# Side-chain choices in a nanobody against a DUF493 protein

The target was a DUF493 domain-containing protein from unclassified Spirochaetota, and the sequence used may be just one domain of it. The site combined a largely polar helix face with neighbouring strands and a loop near the N-terminus.

Target sequence: MIQSGMQKKEIQYPSEIIFKSIFRNKPYTIDSIRTILSENSIEQGNVSAKESSGGKFISYTISGIFYSEENLNSICNQISMLEGFMAIF

Starting nanobody: QVQLVESGGGLVQAGGSLRLSCAASRRSGRILNMAWFRQAPGKEREFVAKIMIFLGITTYGDSVKGRFTISRDNAEYLVYLQMDSLKPEDTAVYYCAAGNFFSSSTGVNAFDYWGQGTQVTVSS

Predicted structure:
Amino acid sequence: MIQSGMQKKEIQYPSEIIFKSIFRNKPYTIDSIRTILSENSIEQGNVSAKESSGGKFISYTISGIFYSEENLNSICNQISMLEGFMAIF
Amino acid sequence: QVQLVESGGGLVQAGGSLRLSCAASRRSGRILNMAWFRQAPGKEREFVAKIMIFLGITTYGDSVKGRFTISRDNAEYLVYLQMDSLKPEDTAVYYCAAGNFFSSSTGVNAFDYWGQGTQVTVSS
């Protein structure tokens, strides 16, 4: 049985948003993500990394305070353009 | 250019359910938002639901909240509209729409690409 009622809620801005992105293991990706957050003035921006057990992939946990859906979409799009990008979720 | 193809429309009795699908071309430009609109004869297009493609964040029109659910399958570039508890007032042509720029708007001008529409008819 699919868990009914577990729908993503509408976000009210400003809001702290935490999301993940999966990358192939490439050098300097975490620094590139930090730069994206800082250059776009994301308040309380943070990124942390966890490697897969085989070391081929890295999961980044990305957070910050976002002031609009446009702001959040822009950041996600910029992250998705980095070398090694696989997914955001 | 993004091409959008709707399917799943049809005739259903009031209280019934339908599921619409919208397939988007993956070889076209980047899509950031996808939405459903509907248009009944003699009326303007009405916003139904929107989904932010990256994070799955959804927005619903007031007349469909609690009855309709928008969802996505990023691997297949598919967006769905599950329509439950259908009413005769839901009778309309339903359009899939997609935008490739950043916008929180639910107006028609926030979307660059449109499908051909699929008819949903709800009989009493």
């Amino acid at each position: 049985m699919i868990q009914s009622g577990m729908q993503k809620k509408e976000i009210q801005y400003p809001s702290e948003i935490i999301f993940k992105s999966i990358f192939r293991n490439k050098p300097y990706t975490i620094d590139s993500i930090r730069t994206i957050l800082s250059e776009n003035s994301i308040e309380q921006g943070n990124v942390s990394a966890k490697e897969s057990s085989g070391g081929k992939f890295i999961s980044y946990t990305i957070s910050g305070i976002f002031y609009s859906e446009e702001n959040l979409n822009s950041i996600c799009n910029q992250i998705s353009m980095l070398e090694g990008f696989m997914a955001i979720f | 250019q993004v091409q959008l193809v709707e399917s799943g429309g049809g005739l259903v009795q009031a209280g019934g359910s339908l599921r619409l699908s919208c397939a988007a071309s993956r070889r076209s430009g980047r899509i950031l938002n996808m939405a459903w609109f509907r248009q009944a004869p003699g009326k303007e297009r009405e916003f139904v639901a929107k989904i932010m493609i990256f994070l799955g964040i959804t927005t619903y029109g007031d007349s469909v909240k609690g009855r309709f659910t928008i969802s996505r399958d990023n691997a297949e570039y598919l967006v769905y509209l599950q329509m439950d508890s259908l009413k005769p007032e839901d009778t309309a042509v339903y359009y899939c729409a997609a935008g490739n720029f950043f916008s929180s708007s639910t107006g028609v001008n926030a979307f660059d690409y449109w499908g051909q529409g699929t008819q949903v008819t709800v009989s009493s």

The target's helix contributed Glu69, Glu70, Leu72, Asn73, Cys76, Asn77 and Ser80, its strands Phe19, Ile88 and Phe89, and its loop Met6, Gln7, Lys8 and Ile11. Numbering is sequential along each chain and follows no antibody scheme.

All binding outcomes here, like the structures behind them, were computed rather than measured. Each candidate was made from, and compared with, the parent sequence, meaning the best design up to that point.

## CDR3 and its neighbours along the target helix

The first candidate changed Thr59 to Tyr in CDR2, along with Phe102 to Tyr and Ser104 to Tyr in CDR3. Thr59 had only grazed the target's Glu10, while Phe102 had lain against target Glu70, Asn73, Ser74 and Asn77. Ser104 had touched target Glu69 and hydrogen-bonded to Glu70 through both side chain and backbone. The candidate was predicted to bind far worse, and no reliable complex emerged. Tyrosine may have been too bulky for the close fit at position 104, but the substitutions were not separated.

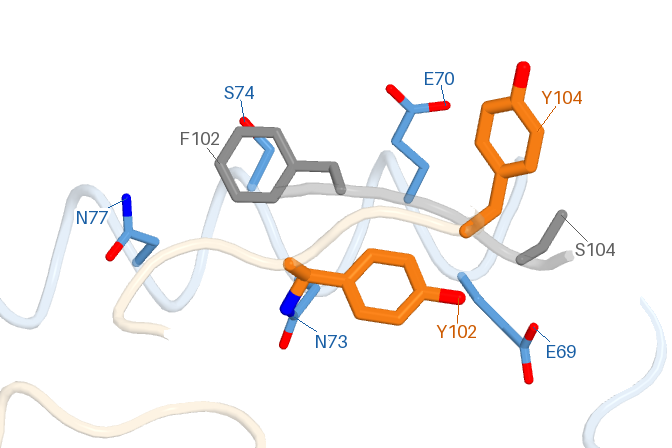
Phe102 to Tyr and Ser104 to Tyr, with old side chains in gray, new ones in orange, and target Glu69, Glu70, Asn73, Ser74 and Asn77 in blue. In every panel, a dashed line is a polar contact in that particular model; the text counts only contacts that most of the models share.

Next came Asn33 to Tyr in CDR1, Lys50 to Arg in CDR2, and Phe102 to Gln. Asn33 had hydrogen-bonded to target Asn73, Lys50 had formed a salt bridge with target Glu69, and Phe102 had covered the helix from Glu70 to Asn77. The result was a predicted gain, and this became the parent sequence. Tyr33 hydrogen-bonded to the target's Glu69 and rested against it and Asn73, Arg50 kept the salt bridge, and Gln102 hydrogen-bonded to target Ser74. Tyrosine's longer reach plausibly helped by giving the glutamate another partner, although the credit belonged to the set.

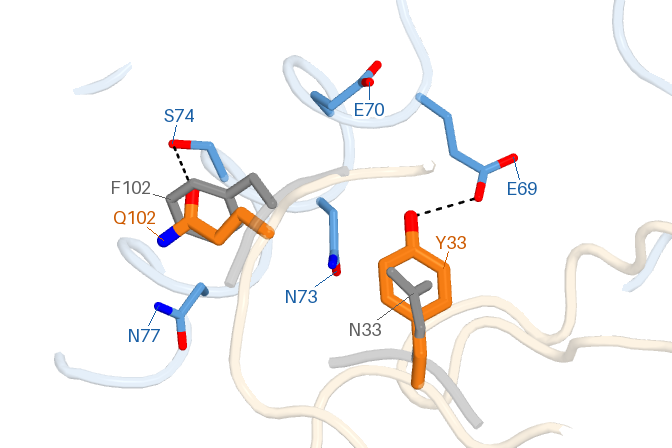
Phe102 to Gln and Asn33 to Tyr beside target Glu69, Glu70, Asn73, Ser74 and Asn77.

Arg30 to Ser, Met52 to Asn and Ser104 to Tyr together altered all three CDRs. Arg30 had hydrogen-bonded to target Ser80, Met52 had sat against target Leu72 and Asn73, and Ser104 had engaged target Glu69 and Glu70. The predicted effect was strongly negative. The nanobody could not be placed with confidence, perhaps because two long side chains were withdrawn from the helix while a large ring was pushed toward it.

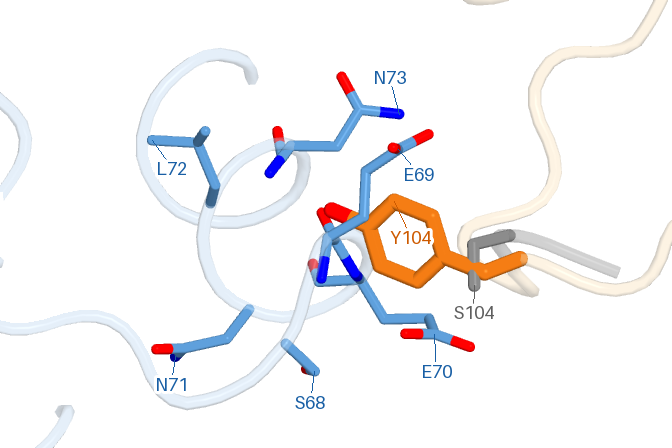
Ser104 to Tyr, overlaid on the parent's pose, with target Ser68 through Asn73.

Another candidate paired Tyr33 to His with Ser104 to Asp. Tyr33 had hydrogen-bonded to the target's Glu69, and Ser104 to its Glu70. A large predicted loss followed, with no dependable structure to inspect. Aspartate would have put negative charge beside both glutamates, and the shorter histidine might not have reached Glu69, so either could have been responsible.

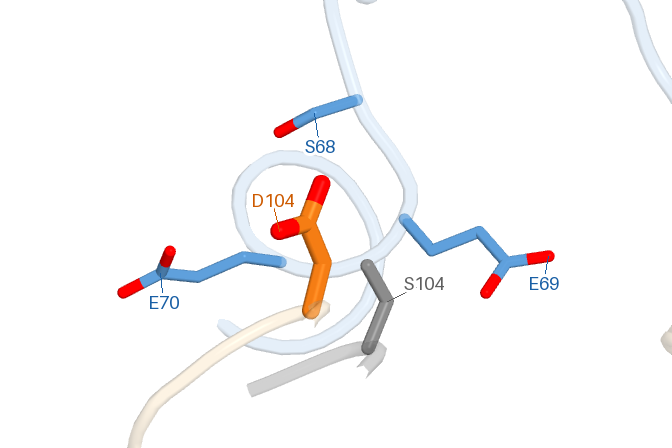
Ser104 to Asp near target Ser68, Glu69 and Glu70.

Leu32 to Phe, in CDR1, was combined with Gln102 to Pro. Leu32 had leaned on target Asn73 and Asn77, and Gln102 had hydrogen-bonded to target Ser74. This pair was predicted to boost binding, and both substitutions were carried forward. Phe32 covered the same asparagines, while Pro102 lay against target Glu70 and Asn73 and made a backbone hydrogen bond to the latter. Tyr33 also gained a hydrogen bond to that asparagine, although Tyr33, Leu55 and Ser104 lost packing against target Glu69, Ile88 and Glu70, respectively. A broad ring and a stiffer CDR3 may have improved the fit around Asn73.

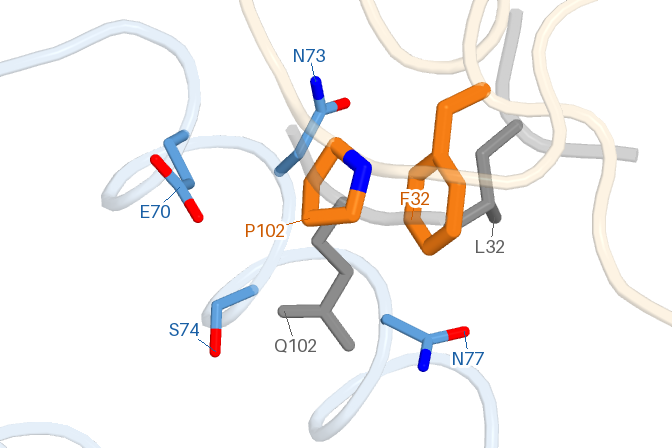
Gln102 to Pro and Leu32 to Phe with target Glu70, Asn73, Ser74 and Asn77.

Ser104 to Gly was then tried alone, at a point when the serine only brushed the target's Glu69. The candidate was predicted to bind better and became the parent sequence. Gly104 had no lasting contact of its own, but the nanobody's Ser103 now met target Glu70 and Met52 reached target Glu69, while Leu55 lost touch with target Phe89. The benefit was probably indirect, with glycine's small size and flexible backbone letting its neighbours settle against the helix.

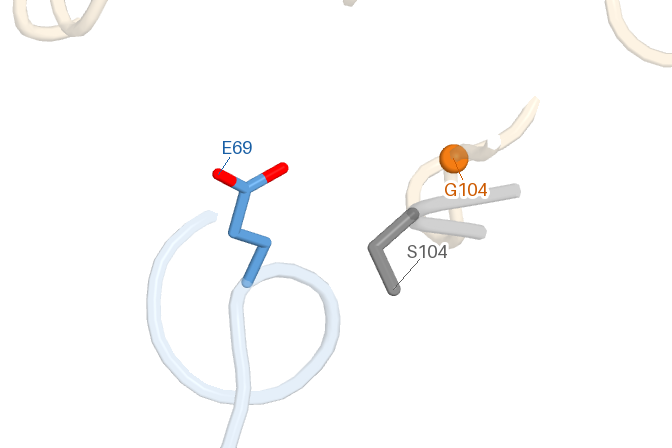
Ser104 to Gly next to target Glu69.

## CDR2 and the patch between helix and strands

Within CDR2, Phe54 to Asn came with Thr58 to Phe. Phe54 had spanned the target's Cys76, Asn77, Ser80 and Ile88, whereas Thr58 had only skimmed its Gln7 and Lys8. The substitutions were predicted to diminish binding sharply, and no convincing bound arrangement was found. A small polar amide probably could not replace a ring bridging helix and strand, though the added bulk at position 58 may also have mattered.

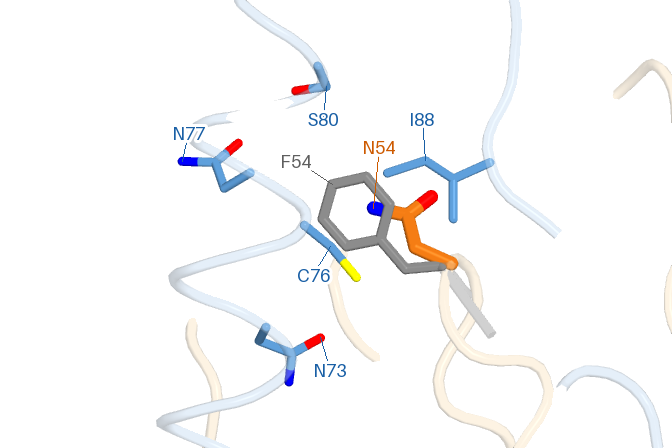
Phe54 to Asn, overlaid on the parent's pose, among target Asn73, Cys76, Asn77, Ser80 and Ile88.

The next candidate carried Met52 to Gln and Phe54 to Ile. Met52 had lain along target Glu69, Leu72 and Asn73, beside the patch around Cys76 that Phe54 covered. It was predicted to bind much worse, and its position on the target was unresolved. Isoleucine kept the hydrophobic character but not the flat shape, and glutamine kept roughly the length but added polarity, so both may have loosened the packing.

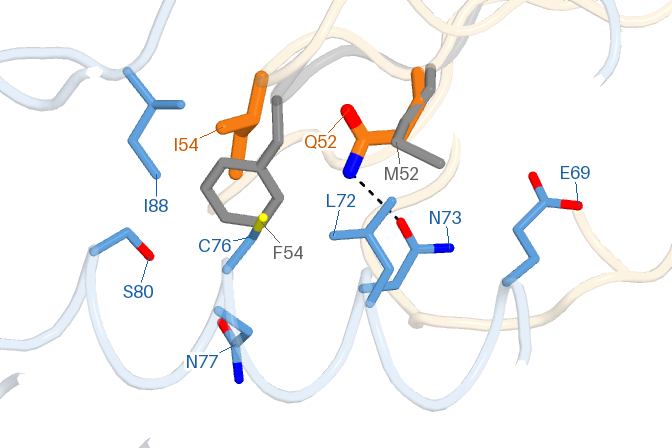
Phe54 to Ile and Met52 to Gln facing target Glu69, Leu72, Asn73, Cys76, Asn77, Ser80 and Ile88.

Arg50 to His and Phe54 to Met replaced the salt-bridge partner of target Glu69 and the ring lying over target Cys76 and Ile88. The predicted loss was large, and no trustworthy contacts could be read. Histidine, being shorter and mostly neutral, was unlikely to preserve the salt bridge, which left it unclear how methionine alone would have fared.

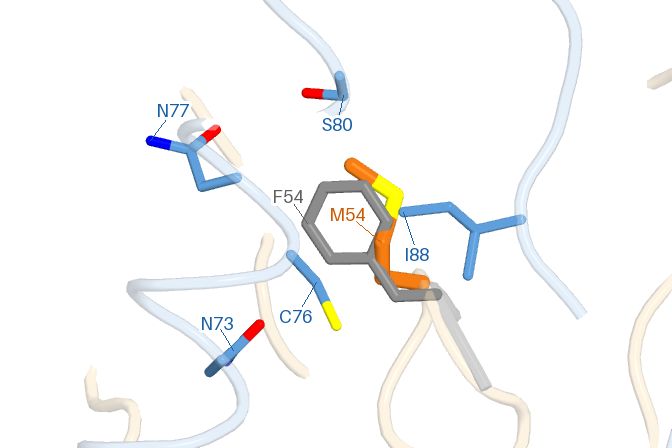
Phe54 to Met with target Asn73, Cys76, Asn77, Ser80 and Ile88.

## CDR1 and CDR2 across the helix face

One candidate combined Arg30 to Ser, Phe32 to Ser and, in CDR2, Gly56 to His. Arg30 had hydrogen-bonded to target Asn77 and Ser80, Phe32 had covered target Asn73 and Asn77, and Gly56 had made glancing contact with target Met6. The predicted effect was strongly negative. Ser30 merely grazed target Met81, and His56 found no steady partner. Ser32 did hydrogen-bond to both asparagines, but Tyr33 and Pro102 lost their hydrogen bonds to target Asn73 as nearby packing shifted. The new polar contacts apparently did not repay what was given up.

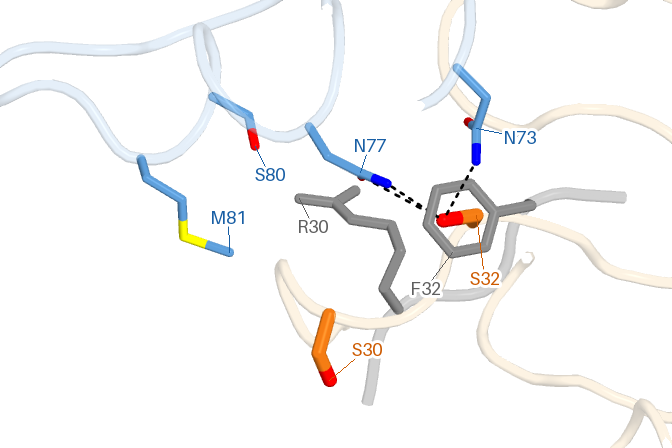
Phe32 to Ser and Arg30 to Ser near target Asn73, Asn77, Ser80 and Met81.

Arg30 to His, on its own, replaced the side chain that had hydrogen-bonded to target Asn77 and Ser80. This candidate was predicted to bind worse. His30 made only faint contact with that asparagine, suggesting that arginine's length and hydrogen-bond donors were what connected this position to the helix.

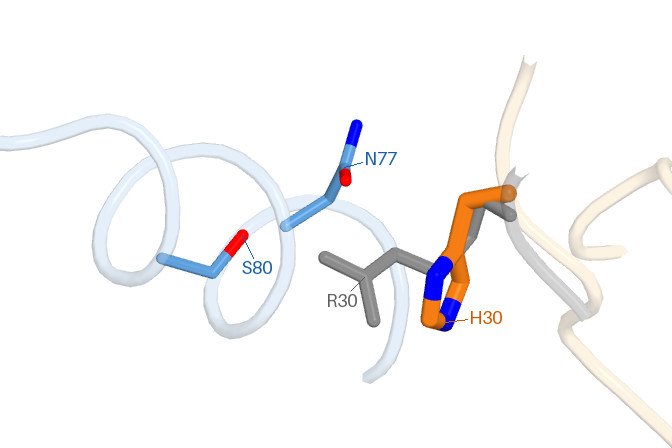
Arg30 to His beside target Asn77 and Ser80.

Tyr33 to Thr was also a single substitution, at a residue that had hydrogen-bonded to target Glu69 and Asn73. It produced a large predicted loss and no credible model of the complex. Threonine retained a hydroxyl but held it much closer to the backbone, probably too far from the glutamate, and it lacked the ring to fill the space between.

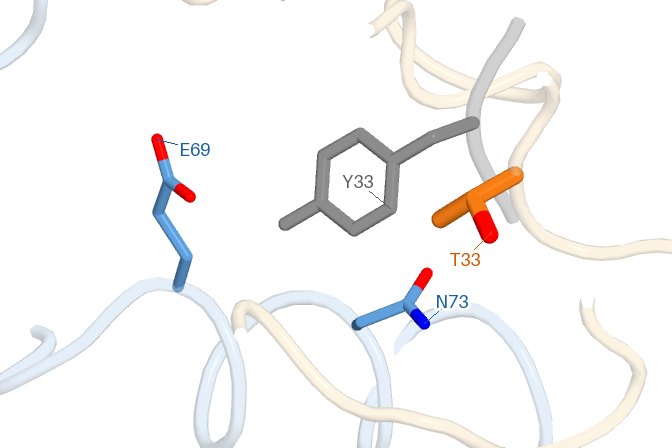
Tyr33 to Thr with target Glu69 and Asn73.

Met52 to Gln returned, this time with Leu55 to Gly. Met52 had contacted the target's Glu69, Leu72 and Asn73, and Leu55 had nestled among its Phe19, Leu72 and Cys76. The pair was predicted to diminish binding greatly, leaving the bound geometry uncertain. Both substitutions took away nonpolar surface that had faced Leu72, a plausible cause, though neither was isolated.

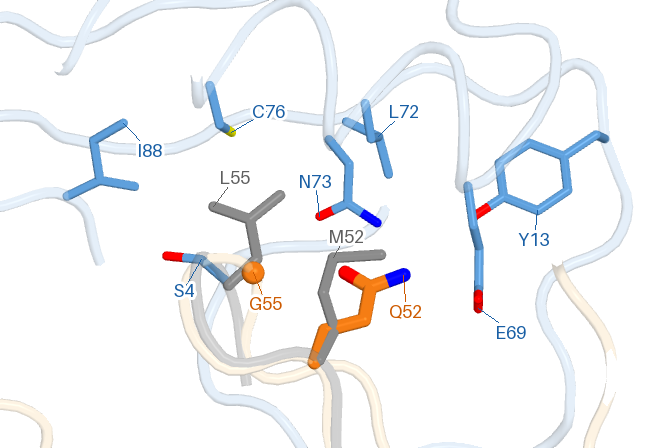
Leu55 to Gly and Met52 to Gln, overlaid on the parent's pose, with target residues including Glu69, Leu72, Asn73, Cys76 and Ile88.

Phe32 to Leu restored the starting residue where the ring had rested on target Asn73 and Asn77. The predicted effect was negative. Leu32 reached only Asn77, and the hydrogen bonds from Arg30 to target Asn77 and from the Pro102 backbone to target Asn73 disappeared, despite some added packing by Tyr33. This reversal showed that phenylalanine contributed in its own right, possibly by holding its neighbours in position.

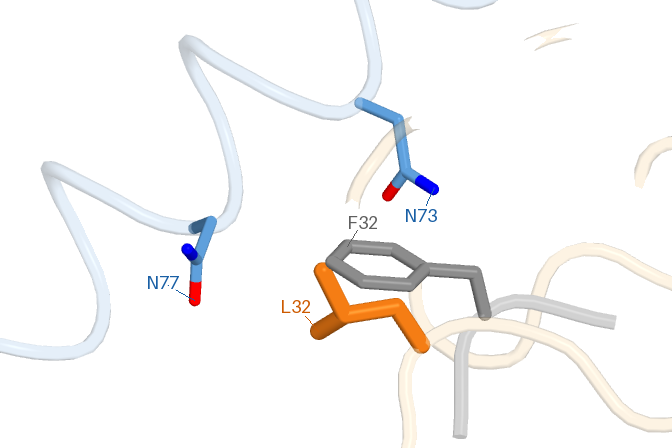
Phe32 to Leu against target Asn73 and Asn77.

## The CDR3 contact and the surrounding loops

Ser28 to Thr in CDR1 was paired with Pro102 to Phe. Ser28 had no persistent target contact, while Pro102 had fitted against target Glu70 and Asn73 and hydrogen-bonded to Asn73 through its backbone. The candidate was predicted to bind far worse and could not be reliably positioned. Losing proline seemed the likelier cause. Phenylalanine had been accommodated here in the starting design, so its suitability may have depended on the surrounding residues.

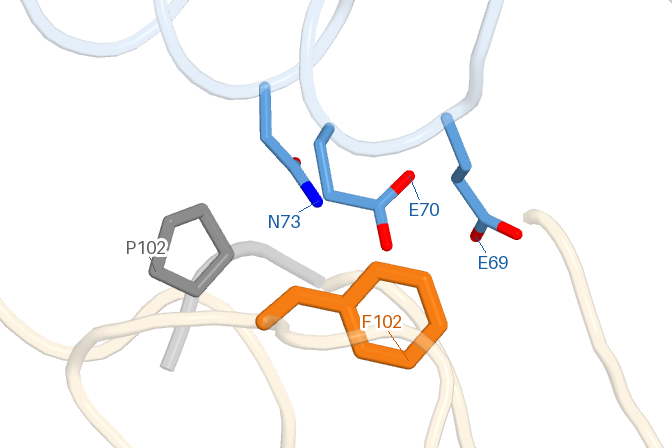
Pro102 to Phe near target Glu69, Glu70 and Asn73.

Phe54 to Val and Leu55 to Asp altered adjacent CDR2 residues that had together covered target Phe19, Leu72, Cys76, Asn77, Ser80 and Ile88. A large predicted loss resulted, without a well-defined complex. Valine offered less surface, and aspartate would have put a charge among nonpolar side chains, where shedding its water would probably have been costly.

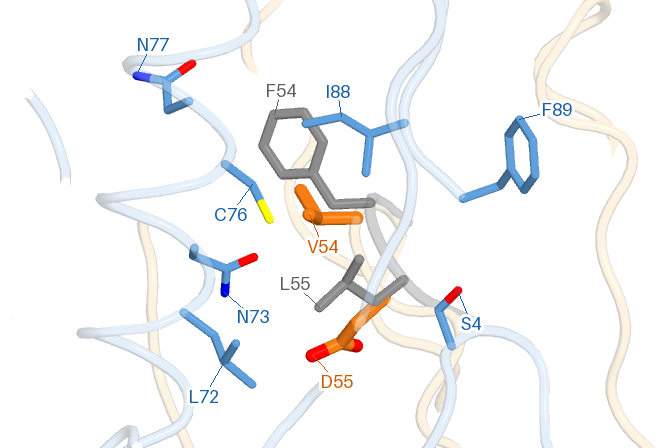
Phe54 to Val and Leu55 to Asp, overlaid on the parent's pose, with target residues including Leu72, Cys76, Asn77, Ile88 and Phe89.

Pro102 to Val changed only the CDR3 residue lying against target Glu70 and Asn73. It was predicted to bind much worse. Yet Val102 kept those contacts, including the backbone hydrogen bond. Elsewhere, Met52 and Ser103 parted from target Glu69 and Glu70, respectively, and Leu55 picked up target Phe89. The contacts did not explain the size of the loss, although proline's restraint of the backbone may have mattered.

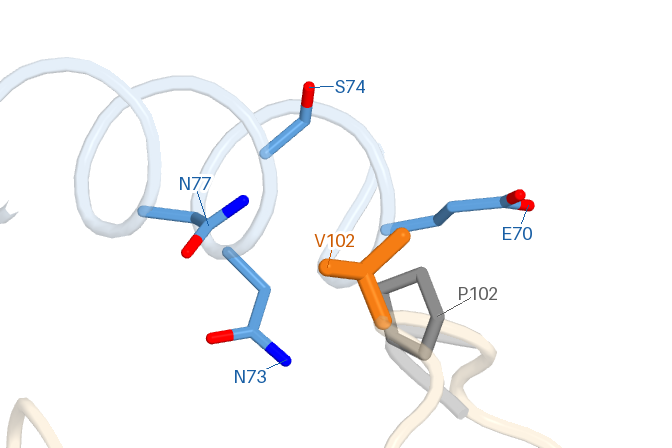
Pro102 to Val with target Glu70, Asn73, Ser74 and Asn77.

Tyr33 to Gly, Arg50 to Lys and Pro102 to Phe were tried together. Tyr33 had hydrogen-bonded to target Glu69 and Asn73, Arg50 had paired with that glutamate, and Pro102 had contacted target Glu70 and Asn73. The predicted effect was strongly negative, and the placement was too uncertain to interpret. Lysine had formed the salt bridge in the starting design, so removal of the tyrosine and proline was the more likely explanation.

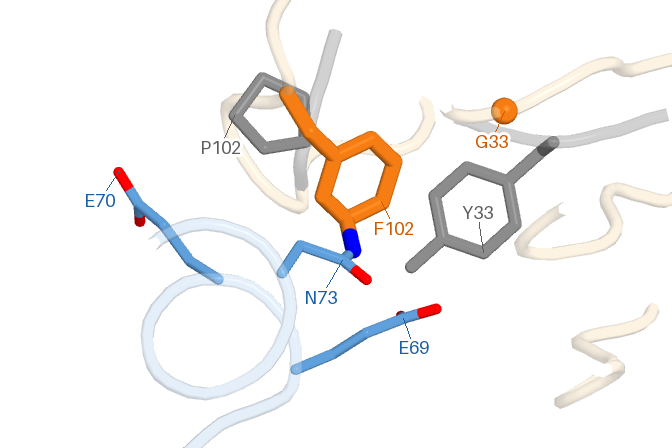
Pro102 to Phe and Tyr33 to Gly beside target Glu69, Glu70 and Asn73.

## The whole interface

The best design overall was the parent sequence established by Ser104 to Gly, which also carried Leu32 to Phe, Asn33 to Tyr, Lys50 to Arg and Phe102 to Pro (by way of glutamine). It was predicted to bind far better than the starting nanobody, with moderate confidence in the modelled interface.

Final sequence: QVQLVESGGGLVQAGGSLRLSCAASRRSGRIFYMAWFRQAPGKEREFVARIMIFLGITTYGDSVKGRFTISRDNAEYLVYLQMDSLKPEDTAVYYCAAGNFPSGSTGVNAFDYWGQGTQVTVSS

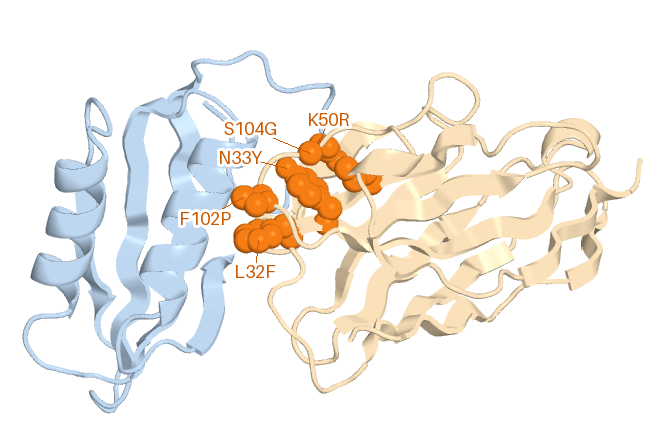
The final complex, with the target in pale blue, the nanobody in pale orange, and side chains that differ from the start as orange spheres.

The predictions favored a binder that met the polar helix face with long hydrogen-bonding side chains: Arg30 for target Asn77 and Ser80, Tyr33 for target Glu69 and Asn73, and a positive residue at position 50 for that same glutamate. They also favored an aromatic ring at position 32 over the target's asparagines, rigid proline at 102, and glycine at 104, alongside Ser103 resting on target Glu70. Single substitutions supported the choices at 30, 32, 33, 102 and 104.

In CDR2, the predictions favored keeping hydrophobic Met52, Phe54 and Leu55 over the target's Phe19, Leu72, Cys76 and Ile88, although that evidence came only from combined substitutions. Ile57 touched target Ile11 but was never varied. The changes to avoid, going by these predictions, were shortening the CDR1 contact residues, replacing Pro102 and, less certainly, making the CDR2 patch smaller or more polar or putting bulk or negative charge at position 104.